Nanobody design against a phage DUF5675 domain-containing protein

The target was a DUF5675 domain-containing protein from an uncultured Caudovirales phage.

Target sequence: MMIEMIRDMSLSYCTLGRIIINGKTFFTIERPWIPDAQAIGGRKGVSCIPLGEYRLDRHNGEAFQKVWALVNPSLGVYHLPQDVPTLQKPFARTACLIHPANFAHELRGCIAPGKNRAQDGAKQWMVSRSRDAVNEIRTLIGSALDVRITITDFQQRKTNELRIP

Starting nanobody, numbered sequentially along the chain: DVQLQASGGGSVQAGGSLRLSCVASQNIDDFLFMGWYRQVPGSQRERVALIYGYLPIYAGSVEGRFTISRDNAKNSIYLQMNNLKPEDSAVYYCRAKGDDGYWGQGTQVTVSS

Modelled complex:
């Protein structure tokens, strides 16, 4: 199964996007992309994860159960700390999950899906009905094996559409 | 070696309030999450509230009555407990989890009817 995620707006405080599964769309919010010269996966704790393709691993942790972690060691993103090679431990991203949340400031590199995209009373971008979105994503993935997600940006998608006759 | 120092427990009548504090021996940004568990003698510890990054997560029995917060400058988390009920009586333990997990010493909360 291949899932598409498209980042369509980058702001100073968040990244807005959408996940597309079987023609169904879910809005997303993440941290902004903050590069780090020592960390290919971006600055730990404050950045979203890089563009690229990820494996989705099922995750059942102490904080969140029945969710997914994005994994690509070539991009410095691992599921669990014990999966990280010793020399990479200061720089690696771990437990980068798809889980319920509403605002980018609630995240440290995870992806929060929602049924709706909105602004709060302070005009901060958010997603809403995030638990519903996670529940529907869980139903759409079902028992599928070898689930992958591709994260691209809107400009890359627009360029590809113009190049295809 | 991480140390967690919990305080703020005590006795209160039903409907009252208490505020628990937990001070960590290091920068709390180093943890994936911190929070509070509670235990009645003879039972397993149960999750009360976690703060995952800045996202609070509550047990259903305390949602709307308890508020977890963090203060990075003081390396601390707090649990504001309002409208306390006799069933909230327990020893409350501070929890921190990064690569490894850590527990503080308990602080007793007693709610009388």
């Amino acid at each position: 199964m291949m899932i598409e995620m498209i980042r369509d707006m980058s702001l100073s405080y968040c990244t807005l996007g959408r996940i597309i599964i079987n023609g169904k769309t879910f809005f997303t919010i993440e941290r902004p992309w903050i590069p780090d010269a020592q960390a290919i996966g971006g600055r730990k704790g404050v950045s979203c994860i890089p563009l690229g393709e990820y494996r989705l691993d099922r995750h059942n942790g102490e904080a969140f159960q029945k969710v997914w972690a994005l994994v690509n060691p070539s991009l410095g993103v691992y599921h669990l700390p014990q999966d990280v090679p010793t020399l990479q431990k200061p720089f690696a991203r771990t437990a980068c999950l798809i889980h319920p949340a509403n605002f980018a400031h609630e995240l440290r590199g995870c992806i929060a899906p929602g049924k709706n995209r909105a602004q709060d009373g302070a005009k901060q971008w958010m997603v809403s009905r995030s638990r519903d979105a996670v529940n529907e994503i869980r139903t759409l993935i079902g028992s599928a094996l070898d689930v992958r997600i591709t994260i691209t940006d809107f400009q890359q998608r627009k360029t590809n559409e113009l190049r295809i006759p | 070696d991480v140390q967690l120092q919990a305080s703020g427990g005590g006795s209160v009548q039903a409907g009252g309030s208490l505020r628990l504090s937990c001070v960590a021996s290091q920068n709390i940004d180093d943890f994936l999450f911190m929070g509070w568990y509670r235990q009645v003698p003879g039972s397993q510890r149960e999750r009360v509230a976690l703060i995952y990054g800045y996202l609070p997560i509550y047990a259903g029995s305390v949602e709307g009555r308890f508020t977890i917060s963090r203060d990075n400058a003081k390396n601390s988390i707090y649990l504001q407990m309002n409208n306390l009920k006799p069933e909230d009586s327990a020893v409350y333990y501070c929890r921190a989890k990064g690569d490894d997990g850590y527990w503080g010493q308990g602080t007793q909360v007693t709610v009388s009817s």

All structures and outcomes here were computed by a prediction model, and none was measured in an assay.

Phe33His, in the binder's CDR1, reduced predicted binding. Phenylalanine had rested against the target's Glu62 and Ala63, whereas histidine reached only Glu62, and binder Asp99 lost its contact with target Pro81. The smaller, more polar ring was probably a poorer cover for the alanine's methyl group.

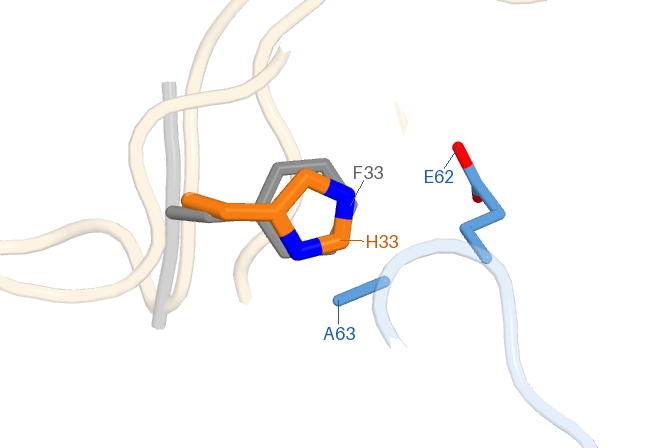
Phe33His beside target Glu62 and Ala63, with the old side chain gray, the new one orange and target residues blue. In every panel, a dashed line is a polar contact in that particular model; the description keeps to bonds found in a majority of the models.

Leu55Arg, in CDR2 of the starting design, sharply decreased predicted affinity. Leucine had lain against target Phe64, Ala101 and Glu106, and with arginine the model could not place the binder reliably. Despite the nearby glutamate, this partly nonpolar site seemed to suit a long, charged side chain poorly.

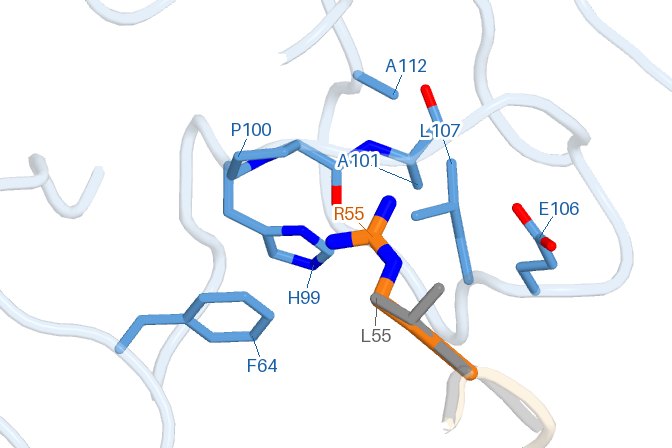
Leu55Arg laid onto the earlier design's pose, near target Phe64, His99, Pro100, Ala101 and Glu106.

Arg95Lys, in CDR3, made the starting design much less likely to bind, by the model. Arginine had formed a salt bridge with target Glu62, and the variant had no dependable docking. Lysine keeps the charge, so arginine's reach and broader hydrogen-bonding group may have mattered.

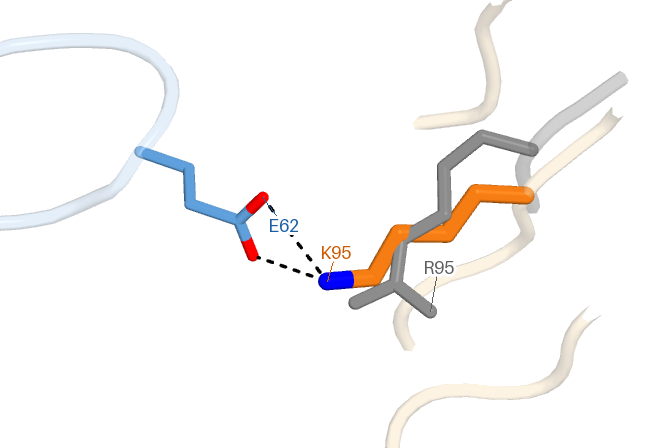
Arg95Lys beside target Glu62.

Asp99Phe, also in CDR3, left predicted binding essentially unchanged. Aspartate had touched target Pro81, and the ring extended to Gln82 as well, while binder Tyr37 settled against target Glu62. The extra contact brought no evident benefit, and the starting design was kept.

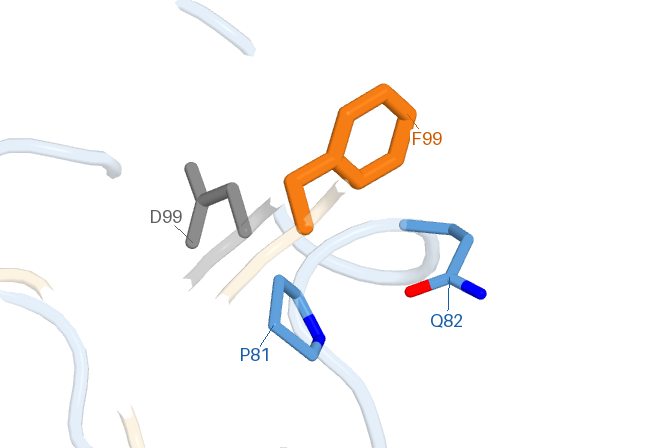
Asp99Phe beside target Pro81 and Gln82.

With Ile57Trp, in CDR2, the nanobody was expected to be a far weaker binder. Isoleucine had leaned on target Phe64, but the tryptophan variant yielded no trustworthy complex. The bulky indole may have been too large for the space beside that ring.

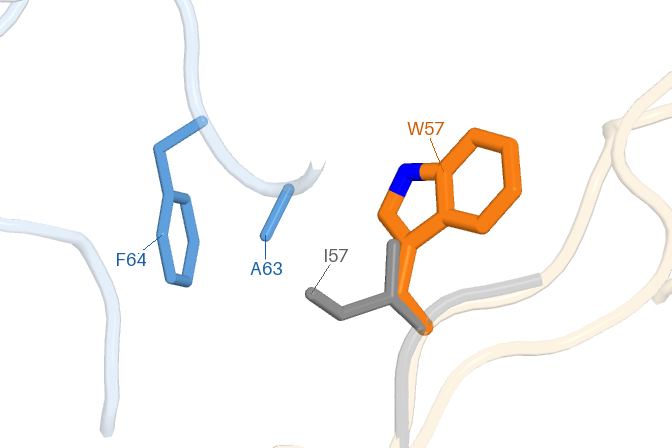
Ile57Trp laid onto the earlier design's pose, near target Ala63 and Phe64.

Leu55Tyr increased predicted affinity and became the best design so far. Tyrosine kept leucine's contacts with target Phe64, Ala101 and Glu106, added His99 and Pro100, and formed a main-chain hydrogen bond with Glu106. Elsewhere, binder Tyr52 reached target His99, and binder Glu63 formed a salt bridge with target Arg131. A flat, neutral ring apparently filled this site more fully and helped seat CDR2.

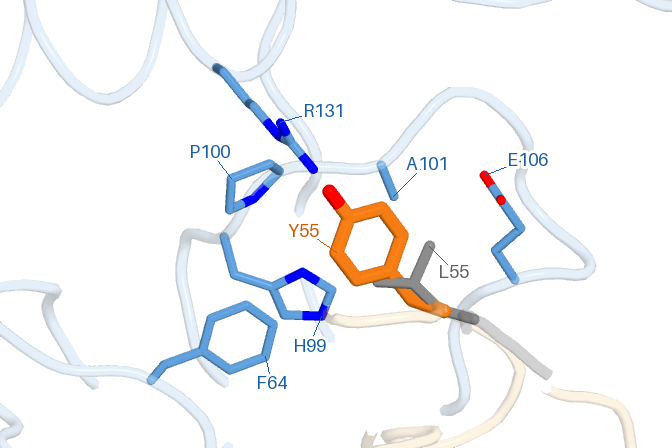
Leu55Tyr among target Phe64, His99, Pro100, Ala101, Glu106 and Arg131.

Gly53Arg, added to the Leu55Tyr design, greatly reduced predicted binding. This CDR2 glycine had only grazed target Glu106 and Arg108, and the variant's placement was uncertain. Arginine could have crowded the loop, repelled Arg108 or disturbed a backbone shape that needs glycine.

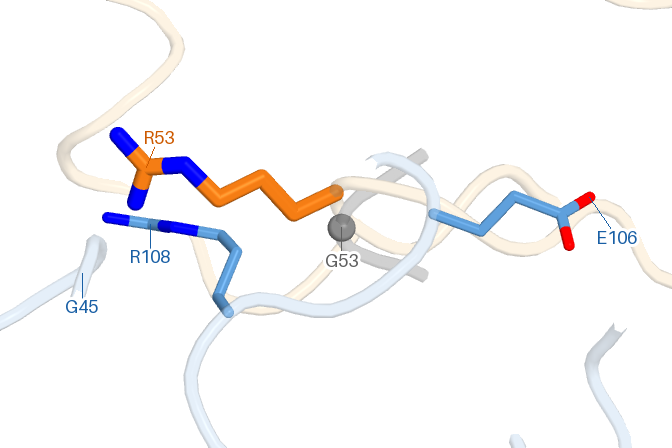
Gly53Arg laid onto the earlier design's pose, near target Gly45, Glu106 and Arg108.

Arg95Lys, now on the Leu55Tyr background, decreased predicted affinity, though less drastically than before. Lysine preserved the salt bridge with target Glu62, but binder Phe33 lost touch with target Ala63, and the framework's Arg47 lost its hydrogen bond to the Ala63 backbone. This suggested that arginine helped position the neighboring contacts as well as supplying charge.

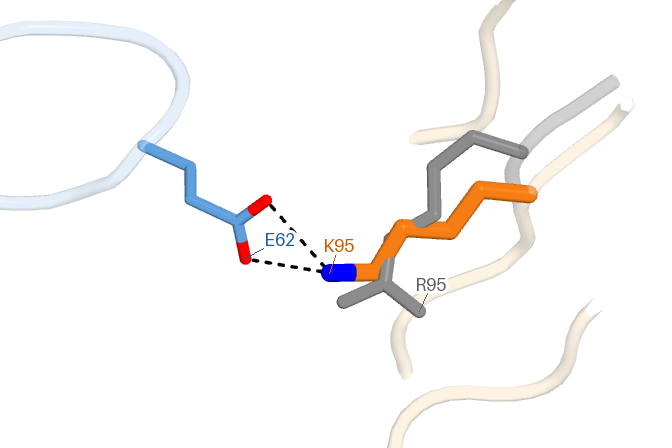
Arg95Lys beside target Glu62.

Phe31Val + Tyr55Asp was much less likely to bind than the best design so far, by the model. In CDR1, the backbone of Phe31 had hydrogen-bonded to target Arg108, while Tyr55 had spanned the site from target Phe64 to Glu106. No reliable arrangement emerged for the variant. Replacing a ring with a negative charge near Glu106 was a plausible cause, but the two substitutions were not tested separately.

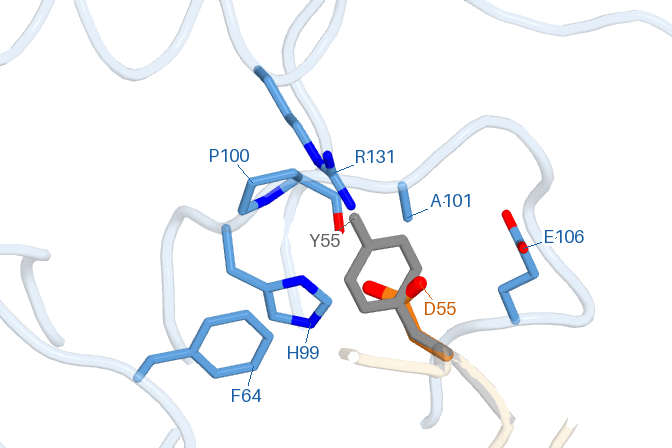
Tyr55Asp laid onto the earlier design's pose, near target Phe64, His99, Pro100, Ala101 and Glu106.

Tyr55Ile caused a large decrease in predicted affinity. Isoleucine touched target Ala101 and Glu106 but gave up Phe64, His99, Pro100 and the main-chain hydrogen bond. Binder Tyr52 also parted from target His99, and a new contact between binder Leu50 and target Glu62 did not compensate. Since even leucine had reached Phe64, shape appeared to count here in addition to hydrophobicity.

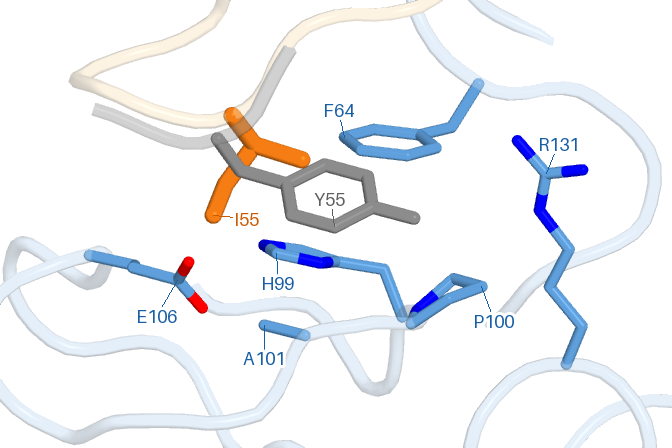
Tyr55Ile among target Phe64, His99, Pro100, Ala101 and Glu106.

Asp99Glu improved predicted binding and joined Leu55Tyr in the best design so far. In that background, aspartate had only brushed target Pro81. Glutamate lay along Pro81 and Gln82 and formed a salt bridge with Lys89. Its extra methylene presumably brought the charge within reach of the lysine, an interaction that the earlier phenylalanine could not offer.

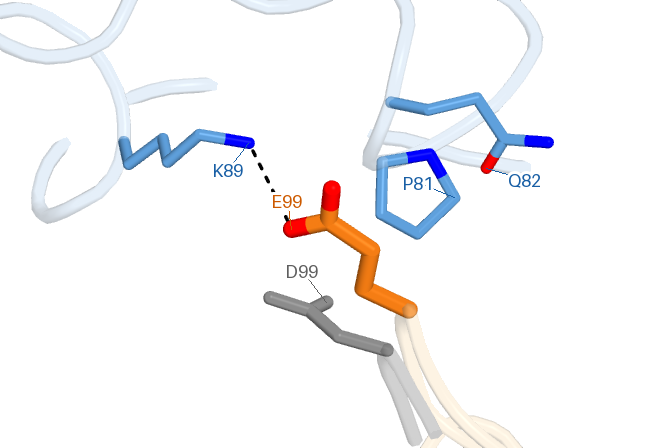
Asp99Glu beside target Pro81, Gln82 and Lys89.

Tyr52Trp + Ile57Leu, both in CDR2, was expected to be a stronger binder still, and both substitutions were carried forward. Tyr52 had contacted target Ala63, Phe64, Leu97 and His99 and hydrogen-bonded to the backbone of Ala95. Tryptophan covered the same residues and exchanged that bond for close packing with Ala95. Leu57, like isoleucine, sat against target Ala63 and Phe64. The larger ring may have suited this mostly nonpolar patch, but neither substitution could be credited alone.

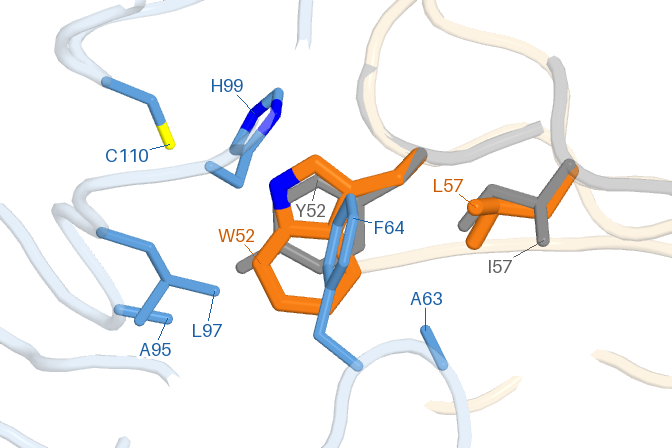
Tyr52Trp + Ile57Leu near target Ala63, Phe64, Ala95, Leu97 and His99.

With Tyr54Leu + Tyr55His, predicted affinity decreased steeply from the best design so far. In CDR2, Tyr54 had lain against target Glu106 and Arg108, with a main-chain hydrogen bond to Glu106, and leucine retained only the packing with Glu106. His55 kept most of tyrosine's contacts and added hydrogen bonds to Glu106 and the Pro100 backbone. The new bonds did not rescue the variant. The losses at position 54 offered one explanation, although the smaller ring at 55 may also have contributed.

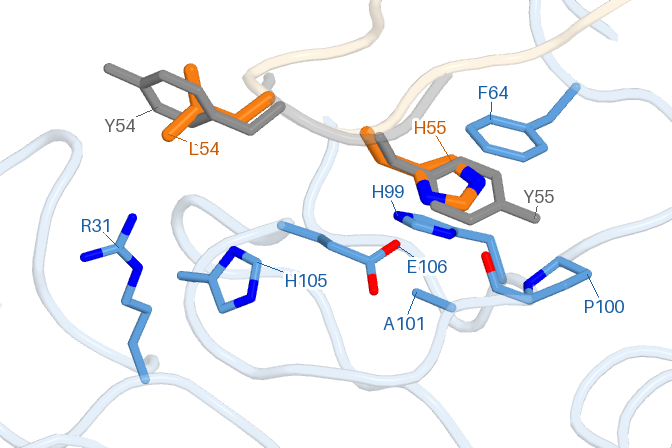
Tyr54Leu + Tyr55His near target Phe64, His99, Pro100, Ala101 and Glu106.

Glu99Ile greatly reduced predicted binding. Glutamate had bridged to target Lys89 while touching Pro81 and Gln82, and without it the model found no convincing way to dock the binder. Isoleucine cannot form the salt bridge, but designs with aspartate or phenylalanine had docked without it, so the lost contact did not fully explain the size of the drop.

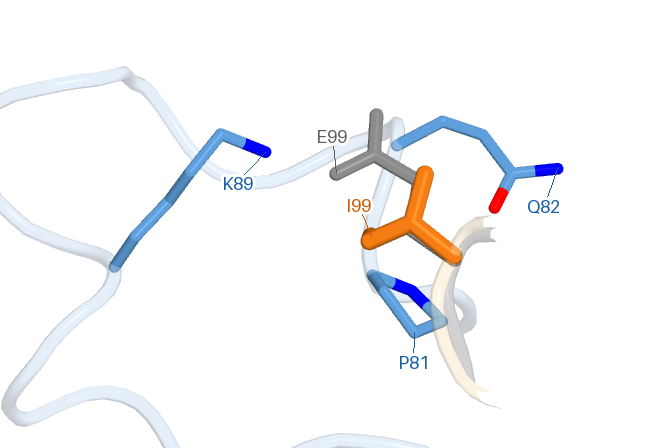
Glu99Ile laid onto the earlier design's pose, near target Pro81, Gln82 and Lys89.

Lys97Arg, in CDR3, made the nanobody far less likely to bind, by the model. Lysine had made only glancing contact with target Glu62, and the arginine variant could not be positioned with confidence. The contacts did not explain why a substitution that preserved the charge cost so much.

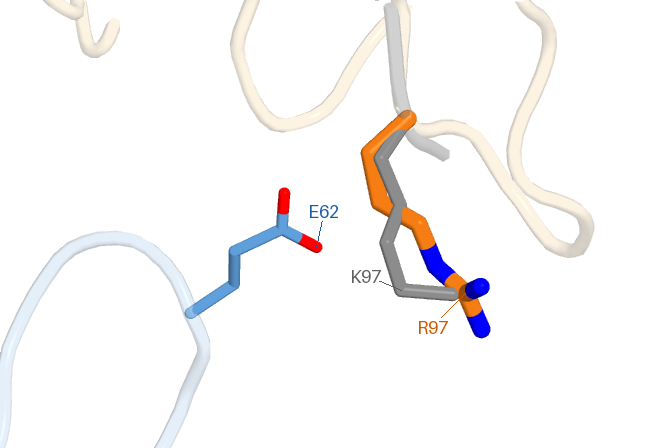
Lys97Arg laid onto the earlier design's pose, near target Glu62.

Tyr54Asn was expected to be a much weaker binder than the best design so far. Asparagine kept no stable contact with the target, giving up tyrosine's hold on Glu106 and Arg108, and the binder shifted position. Binder Asp29 no longer lay against target Arg108, and binder Tyr55 lost its main-chain bond to target Glu106. Consistent with the leucine variant, the ring at 54 seemed to brace this part of the interface.

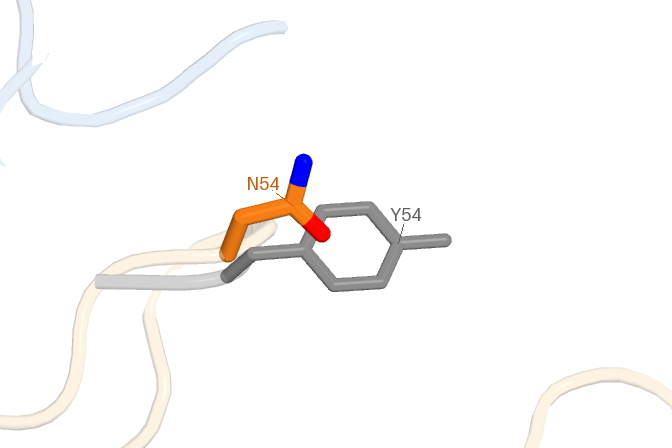
Tyr54Asn with the old binder laid onto the new pose, where no target residue is close enough to be drawn.

The best design overall carried Tyr52Trp + Leu55Tyr + Ile57Leu + Asp99Glu. It had a confidently modelled interface and was predicted to bind far better than the starting nanobody.

Final sequence: DVQLQASGGGSVQAGGSLRLSCVASQNIDDFLFMGWYRQVPGSQRERVALIWGYYPLYAGSVEGRFTISRDNAKNSIYLQMNNLKPEDSAVYYCRAKGEDGYWGQGTQVTVSS

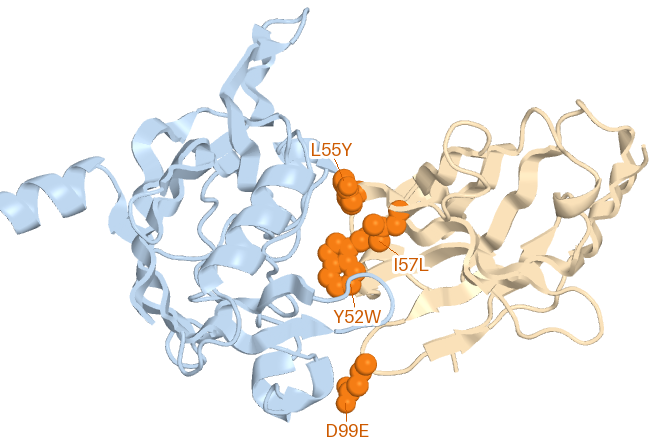
The whole final complex, with the target pale blue, the binder pale orange and side chains that differ from the start as orange spheres.

The predictions favored an aromatic CDR2 as the core of the interface. Binder Tyr55 filled the site formed by target Phe64, His99, Pro100, Ala101 and Glu106, while Tyr54 lay against target Glu106 and Arg108, and both bonded to the Glu106 backbone. Tryptophan at 52 together with leucine at 57 suited the nonpolar surface around target Ala63 and Phe64.

Around that core, the model preferred polar partners of the right length and shape. Target Glu62 took a salt bridge from binder Arg95 and hydrogen bonds from the framework's Tyr37 and Arg47, with Phe33 alongside. Target Lys89 was best served by glutamate at binder position 99, and target Arg108 paired with binder Asp29, a position that was never varied.

The predictions argued against arginine at binder positions 53, 55 and 97, tryptophan at 57, isoleucine at 55 or 99, histidine at 33, lysine at 95 and the removal of either tyrosine ring at 54 and 55. Keeping a charge or adding contacts did not by itself improve predicted binding.